# Designing a minibinder against a Hint domain-containing protein

The target was a Hint domain-containing protein from Devosia.

Target sequence: MKLTWFGSDTFRIHAAGSMIVVEGKDRLAGVDHSELVSGADHVFAFDAAPTVPAGWKPRAPLKMLEAGEGLRAPDVVQIGNGALAVDADGEAPLILLKREVELSGRWVGQSVVAMVGTNLARRGESLLLRHAPRLLALAGSDAEVEAAFGVLPPLLDGTGLVALERALAVEV

Starting minibinder: SDDDLEELARKMMEKFEEFKEEAKDIDDREDLRKLFFKFLRELREDVRKFVKKDPENADYVNRFLYDIQREMIPIVFRR

In silico complex, binder last:
Amino acid sequence: MKLTWFGSDTFRIHAAGSMIVVEGKDRLAGVDHSELVSGADHVFAFDAAPTVPAGWKPRAPLKMLEAGEGLRAPDVVQIGNGALAVDADGEAPLILLKREVELSGRWVGQSVVAMVGTNLARRGESLLLRHAPRLLALAGSDAEVEAAFGVLPPLLDGTGLVALERALAVEV
Amino acid sequence: SDDDLEELARKMMEKFEEFKEEAKDIDDREDLRKLFFKFLRELREDVRKFVKKDPENADYVNRFLYDIQREMIPIVFRR
């Protein structure tokens, strides 16, 4: 799965043969919108993706692809106010998190969490006290990233910690 | 270019080796964190400068930066 953060709440995700663009409310300086969405199979406003009931979890994984079977379309859903989940076959669940949201379920421990915005040190600390995702990826200013790296590493219990670079793709 | 990409990769690896060597002699946790941030800033700046000139190799250098970040963390917080 490839993840690109463009700034603010804007991401491009390549997962299970699909290209997904998640857009924040603001147009980003230095980002050509037509290029951002070019070739996208799905485009979602961060806050306009479908909401789901409490207790939602990713679909059961496909055990085996048979001849003639295609991958299912990814699910993109709001699992809370400021939390977007991306569920794609053969990929870890992805959570885009722009606010502090109470996450639940054992599947969160298998997820990649991209935490975007401000107060990343406190939000990351709160998340790590309750969950151990596979990876915590920080999508914030250099100052926010440095504050988070100052406090989060002792709290990692098998969780990877990285900073996202603006407009650069990373394999997650 | 491939030559420019190889040169950046060597520079980044040299910085990572230098970080590891300097970290060996630091016992104070705050000083070790300051060293980490110094090197992280330098690596991130080098990648940003390179990507402006060679966007075609952006994914590769960002993966190298990502891998180095993940290797630096245990060094800062080891005992």

All structures and binding outcomes here came from computational prediction, and none was measured experimentally.

## Helix 2 and the target's acidic residues

The first mutant carried R41->G, and predicted affinity fell. In the starting design, R41 on the binder's helix 2 lay against the target's E146 and formed a salt bridge with it. Glycine, having no side chain, kept no lasting contact with the target. The lost charge pair was a likely cause, although glycine also tends to destabilize helices, and this mutant could not separate the two effects.

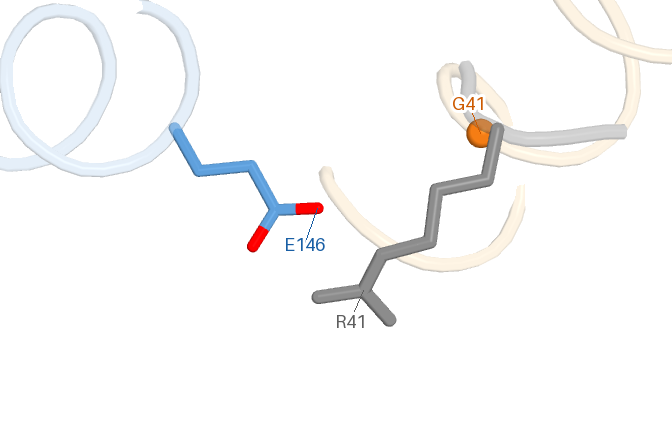
The R41->G edit beside target E146, with the old side chain in gray, the new residue in orange and the target's residues in blue. In every panel, a dashed line is a polar contact in that particular model; some don't hold up in repeat predictions, and the text doesn't count them.

V47->Q, also on helix 2, gave a far poorer predicted binder than the running best, still the starting design. The valine had only grazed the target's L168, and with glutamine the complex could not be modelled reliably. So small a contact did not explain so large a drop. Possibly the longer, polar side chain fitted badly within the binder itself.

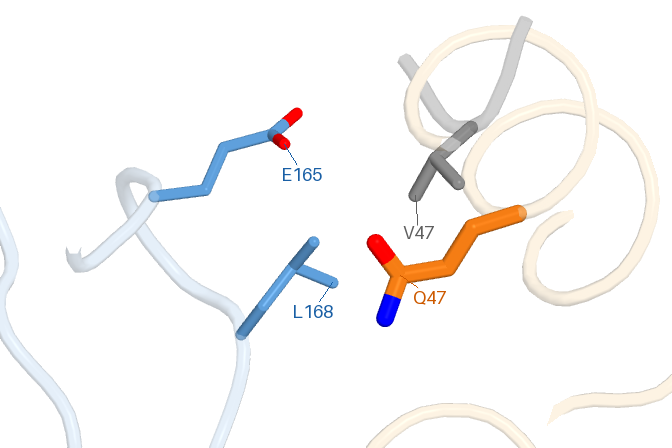
The V47->Q edit, shown with target E165 and L168.

With R44->L, predicted affinity fell. The binder's R44 had formed salt bridges with the target's D142, in a helix, and E165, in a loop, while also resting against E165. The mutant's placement on the target was uncertain, so no new contacts could be assigned. Leucine is shorter and uncharged, and presumably could not replace an arginine spanning these carboxylates.

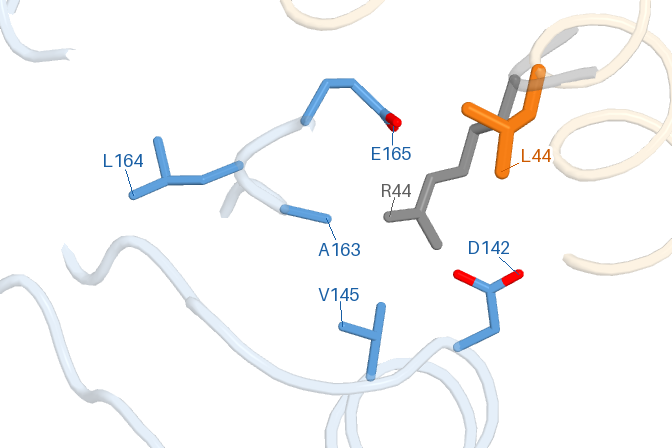
The R44->L edit laid onto the earlier design's pose, with target D142, V145, A163, L164 and E165.

R48->Y was far inferior to the running best by the score. One helical turn beyond R44, the binder's R48 had paired with the same target residues, D142 and E165. The tyrosine mutant had no trustworthy binding geometry. Tyrosine can donate a hydrogen bond but carries no positive charge, so this result, like the previous one, suggested that the acidic patch favored basic partners.

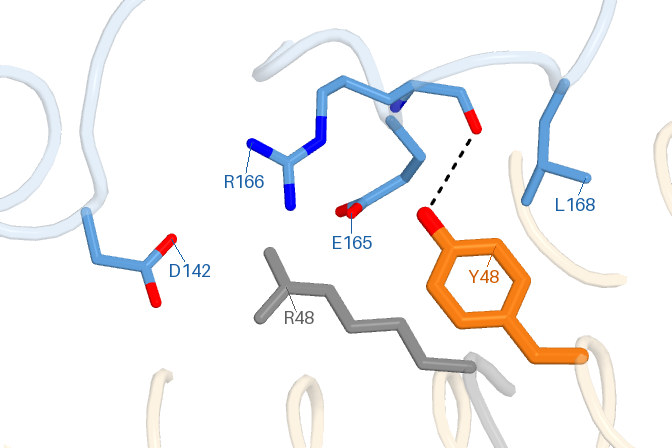
The R48->Y edit, shown with target D142, E165, R166 and L168.

## Helix 3 and the target's strands and loop

Predicted affinity fell sharply with L65->E. The leucine, on the binder's helix 3, had rested against the target's E165, and the mutant could not be placed with confidence. A leucine can sit beside a glutamate because that side chain has a nonpolar stem. Replacing it with another glutamate probably gave up this contact and brought two negative charges together.

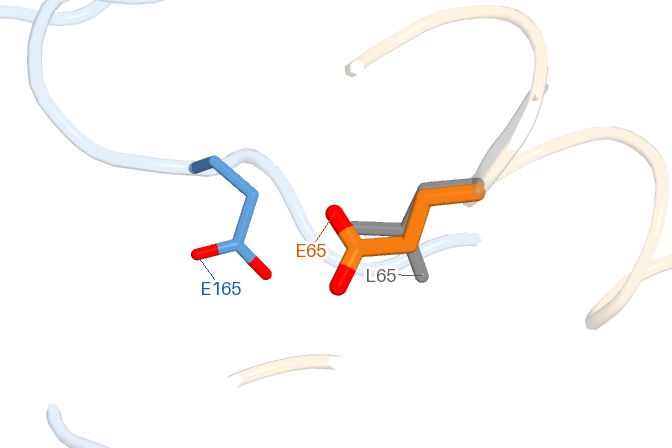
The L65->E edit laid onto the earlier design's pose, beside target E165.

I73->L left predicted affinity about where it was. The binder's isoleucine had nestled against the target's F149, P153 and L161, and leucine reached the same residues. The two side chains are equal in size and differ in branching, a distinction this hydrophobic patch apparently tolerated. The running best kept isoleucine.

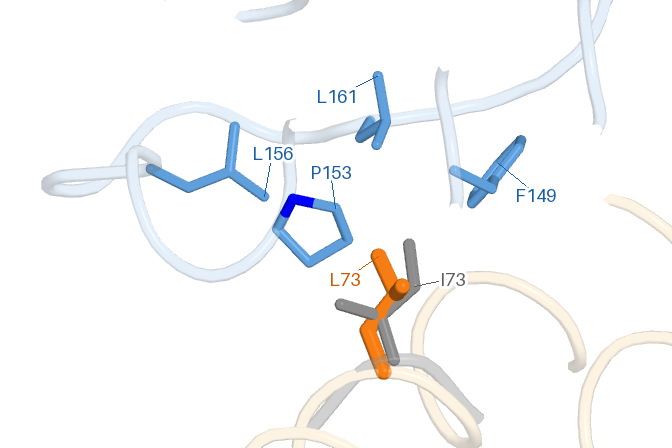
The I73->L edit among target F149, P153, L156 and L161.

N62->A produced a far better predicted binder and became the running best. The asparagine on helix 3 had touched the target's L168 and made a hydrogen bond to the backbone of A169. Alanine kept the L168 contact and lost that bond. One turn away, however, the binder's Y66 gave up its contact with target L135, gained one with L164, and formed hydrogen bonds to the backbone of E165 and L168.

A plausible reading was that the smaller residue let Y66 settle against the target's loop. Alanine's strong preference for helices may also have helped. Giving up a hydrogen bond could thus be worthwhile when a neighboring residue found a better fit.

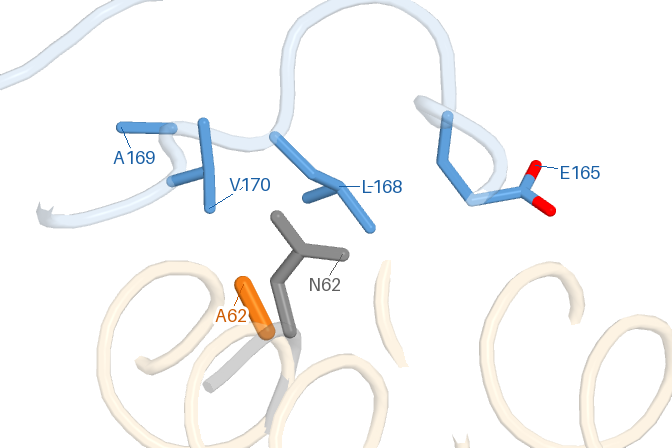
The N62->A edit, shown with target E165, L168, A169 and V170.

Y66->H, made on this new running best, was inferior by the score. The binder's tyrosine had lain against the target's V162, L164, L168, A169 and V170, with hydrogen bonds to the backbone of E165 and L168. Histidine retained V162 and V170 and bonded to the backbone of A163 instead, while the binder's R70 lost contact with V162. The smaller ring seemed unable to reach the loop residues that tyrosine engaged.

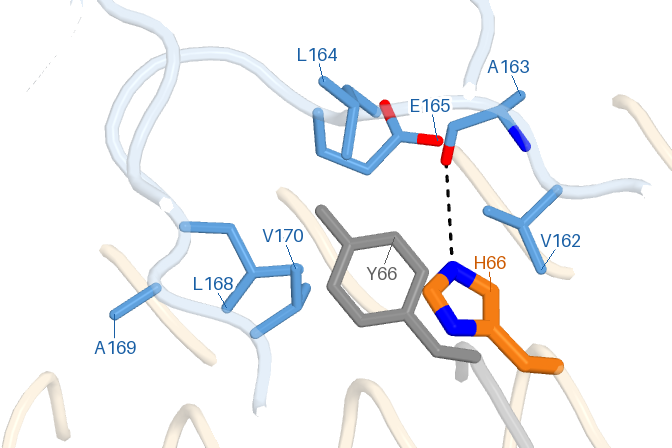
The Y66->H edit beside the target segments V162 to E165 and L168 to V170.

Predicted affinity also fell with Q69->E. The glutamine on helix 3 had made a hydrogen bond to the backbone of the target's A163. Glutamate kept a bond there but placed its negative charge near the target's E165. Since the two side chains have almost the same shape, charge repulsion was the likeliest explanation.

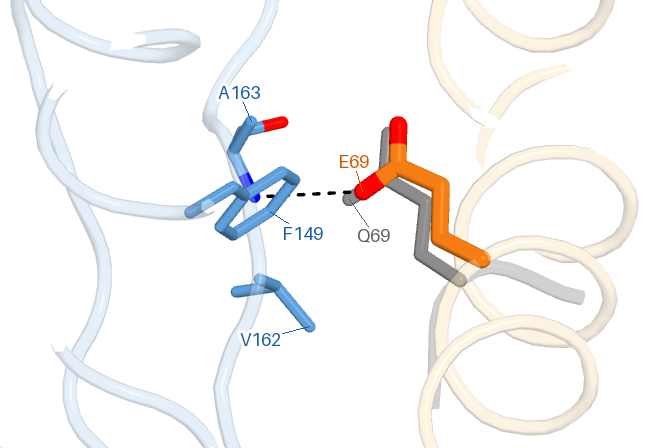
The Q69->E edit, shown with target F149, V162 and A163.

The A58->Q mutant was about level with the running best by the score. The alanine on helix 3 had only brushed the target's L168. Glutamine made fuller contact with it and added a hydrogen bond to the backbone of A167. These additions brought no clear gain, perhaps because fixing a flexible polar side chain in place costs about as much as it returns. The edit was not carried forward.

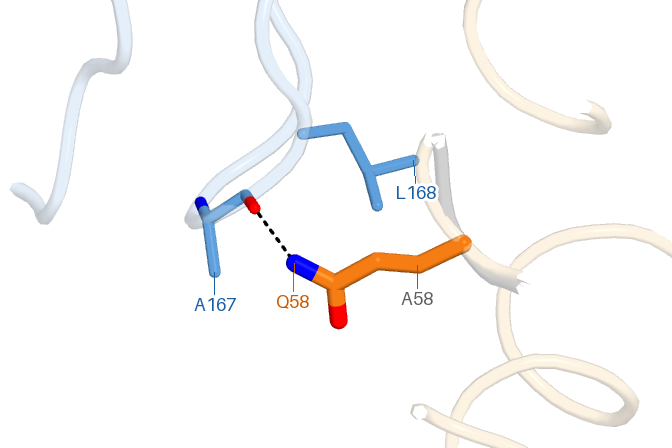
The A58->Q edit beside target A167 and L168.

Y66->E made a much poorer predicted binder. Of the tyrosine's broad set of target contacts, glutamate retained only V162, and the hydrogen bonds to the loop backbone disappeared. Besides being shorter, glutamate brought a charge to a largely nonpolar surface flanked by the target's E165 and E171. That mismatch may explain why it fared worse than histidine.

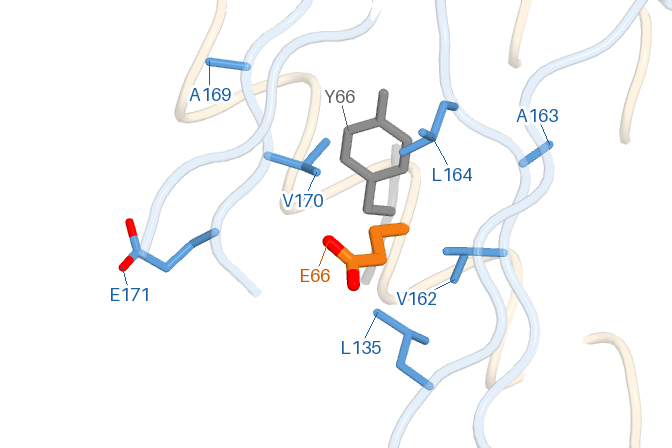
The Y66->E edit, shown with target L135, V162, A163, L164, A169, V170 and E171.

With D59->Y, predicted affinity was essentially unchanged. The aspartate on helix 3 had formed a salt bridge with the target's K2. Tyrosine lay against that lysine instead and made a hydrogen bond to the target's E171. The old and new interactions appeared to be of similar worth, and the running best retained aspartate.

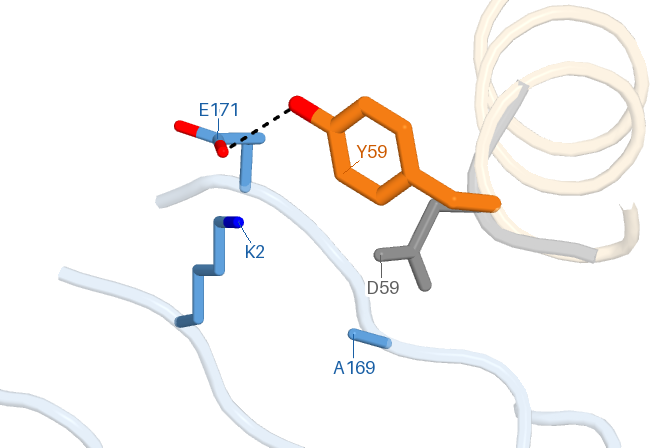
The D59->Y edit, shown with target K2, A169 and E171.

Y66->I was a poorer predicted binder than the running best. Isoleucine kept the tyrosine's contacts with the target's V162 and V170, but lost those with L164, L168 and A169. Its side chain could not form hydrogen bonds to the loop backbone either. Hydrophobic character alone did not appear to be enough at this position.

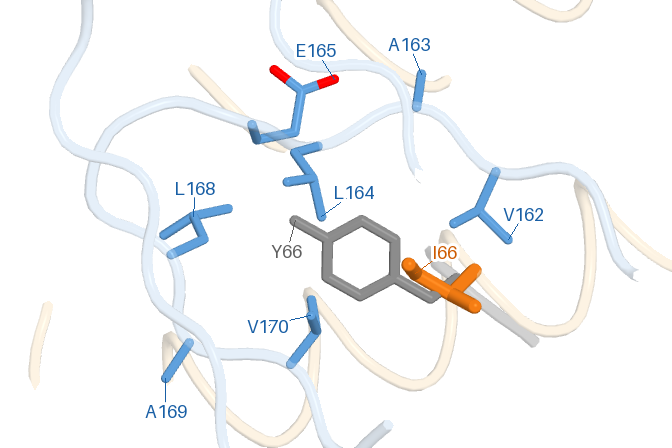
The Y66->I edit beside the target segments V162 to E165 and L168 to V170.

## The surface around target L168 and V170

V47->L lowered predicted affinity. Leucine pressed against the target's L168, which valine had scarcely reached, but contacts shifted elsewhere. The binder's R48 gained a close contact with target E165 as L65 lost its own. The binder's F36 left target F149, and F77 exchanged P154 for F149. Both leucine and glutamine are larger than valine, so their results suggested that extra bulk at position 47 disturbed how the binder's helices sat on the target.

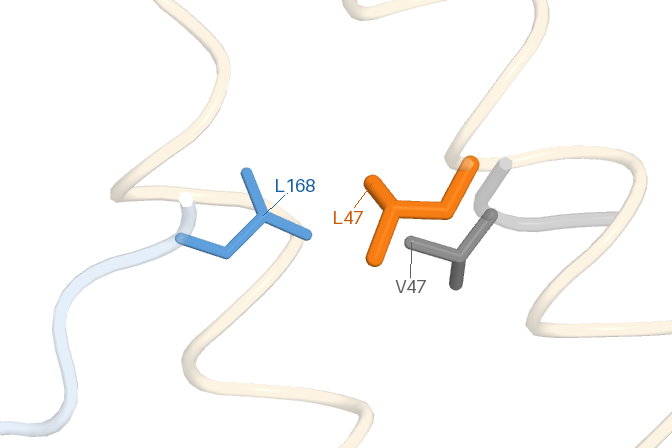
The V47->L edit beside target L168.

The Y66->M mutant was inferior to the running best by the score. Like isoleucine, methionine touched the target's V162 and V170 but lacked the tyrosine's loop contacts and backbone hydrogen bonds. Its length and flexibility did not make up the difference. Taken together, the replacements at position 66 suggested that the site favored a large ring with a hydroxyl at its tip, although none tested the hydroxyl separately.

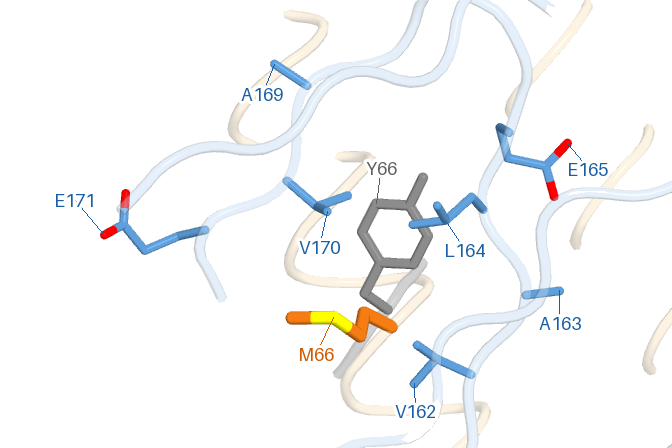
The Y66->M edit beside the target segments V162 to E165 and A169 to E171.

## Helix 2 beside target F149

Predicted affinity rose with F37->L, and this mutant, which retained N62->A, became the running best. The binder's phenylalanine had rested against the target's E146 and F149, and leucine did the same. Elsewhere, the binder's I73 gained contact with target L156, and the salt bridge from D59 to target K2 was lost. These changes did not clearly explain the gain, though a smaller hydrophobic residue may have fitted the target's helix more comfortably.

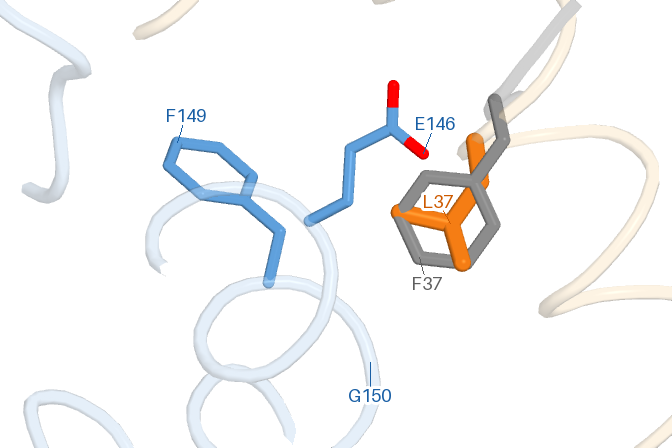
The F37->L edit, shown with target E146, F149 and G150.

Adding F36->L gave a better predicted binder and a new running best. The phenylalanine had lain against the target's F149, whereas leucine made only glancing contact with F149 and P153. Other binder residues gained contacts: L37 with target G150, R44 with A163, and M72 with F149. The binder's R70 lost its contact with V162. Removing bulk probably let the surrounding side chains approach the target, though this edit was tested only with L37 already present.

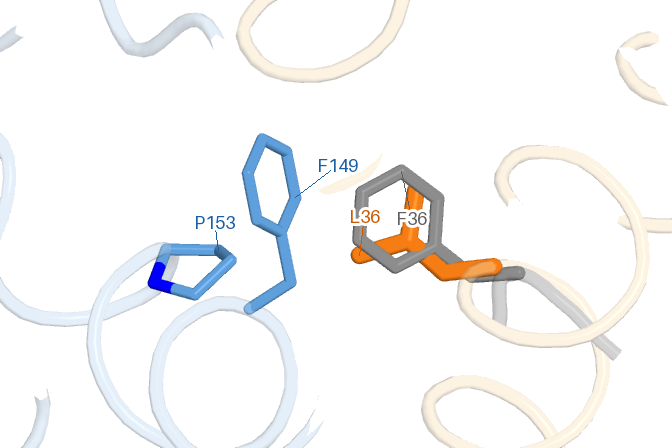
The F36->L edit beside target F149 and P153.

## The whole interface

The best design overall carried F36->L + F37->L + N62->A. It was a far better predicted binder than the starting design, and its interface was modelled with confidence.

Final minibinder: SDDDLEELARKMMEKFEEFKEEAKDIDDREDLRKLLLKFLRELREDVRKFVKKDPENADYVARFLYDIQREMIPIVFRR

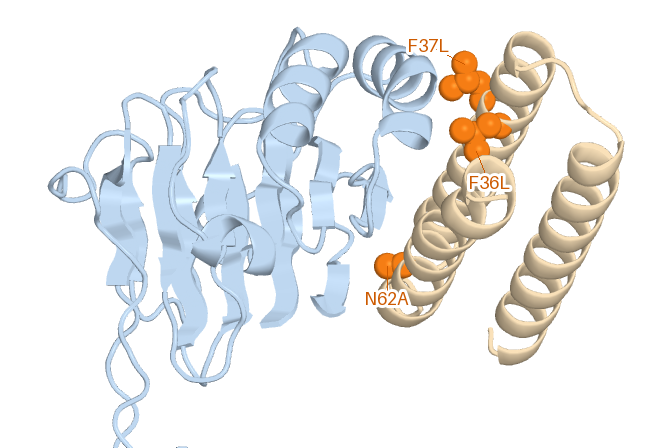
The final complex, with the target in pale blue, the binder in pale orange and the side chains that differ from the start as orange spheres.

Against the target's acidic residues, the predictions favored arginines on helix 2: R41 facing E146, and R44 and R48 facing D142 and E165. On helix 3, they favored uncharged residues near target E165, with L65 resting against it and Q69 bonding to the backbone of A163. Along the target's stretch from V162 to V170, they favored tyrosine at binder position 66, supported by a small alanine at 62.

Around the target's F149 and P153, the predictions favored hydrophobic side chains, with leucine preferred to phenylalanine at binder positions 36 and 37, and isoleucine or leucine equally acceptable at 73. The binder's L40, M72 and F77 also lined this patch but were not varied. Positions 58 and 59 accepted the replacements tried without benefit. The changes to avoid, by these predictions, were removing the arginines at 41, 44 or 48, placing glutamate at 65, 66 or 69, exchanging Y66 for a smaller residue, and enlarging V47.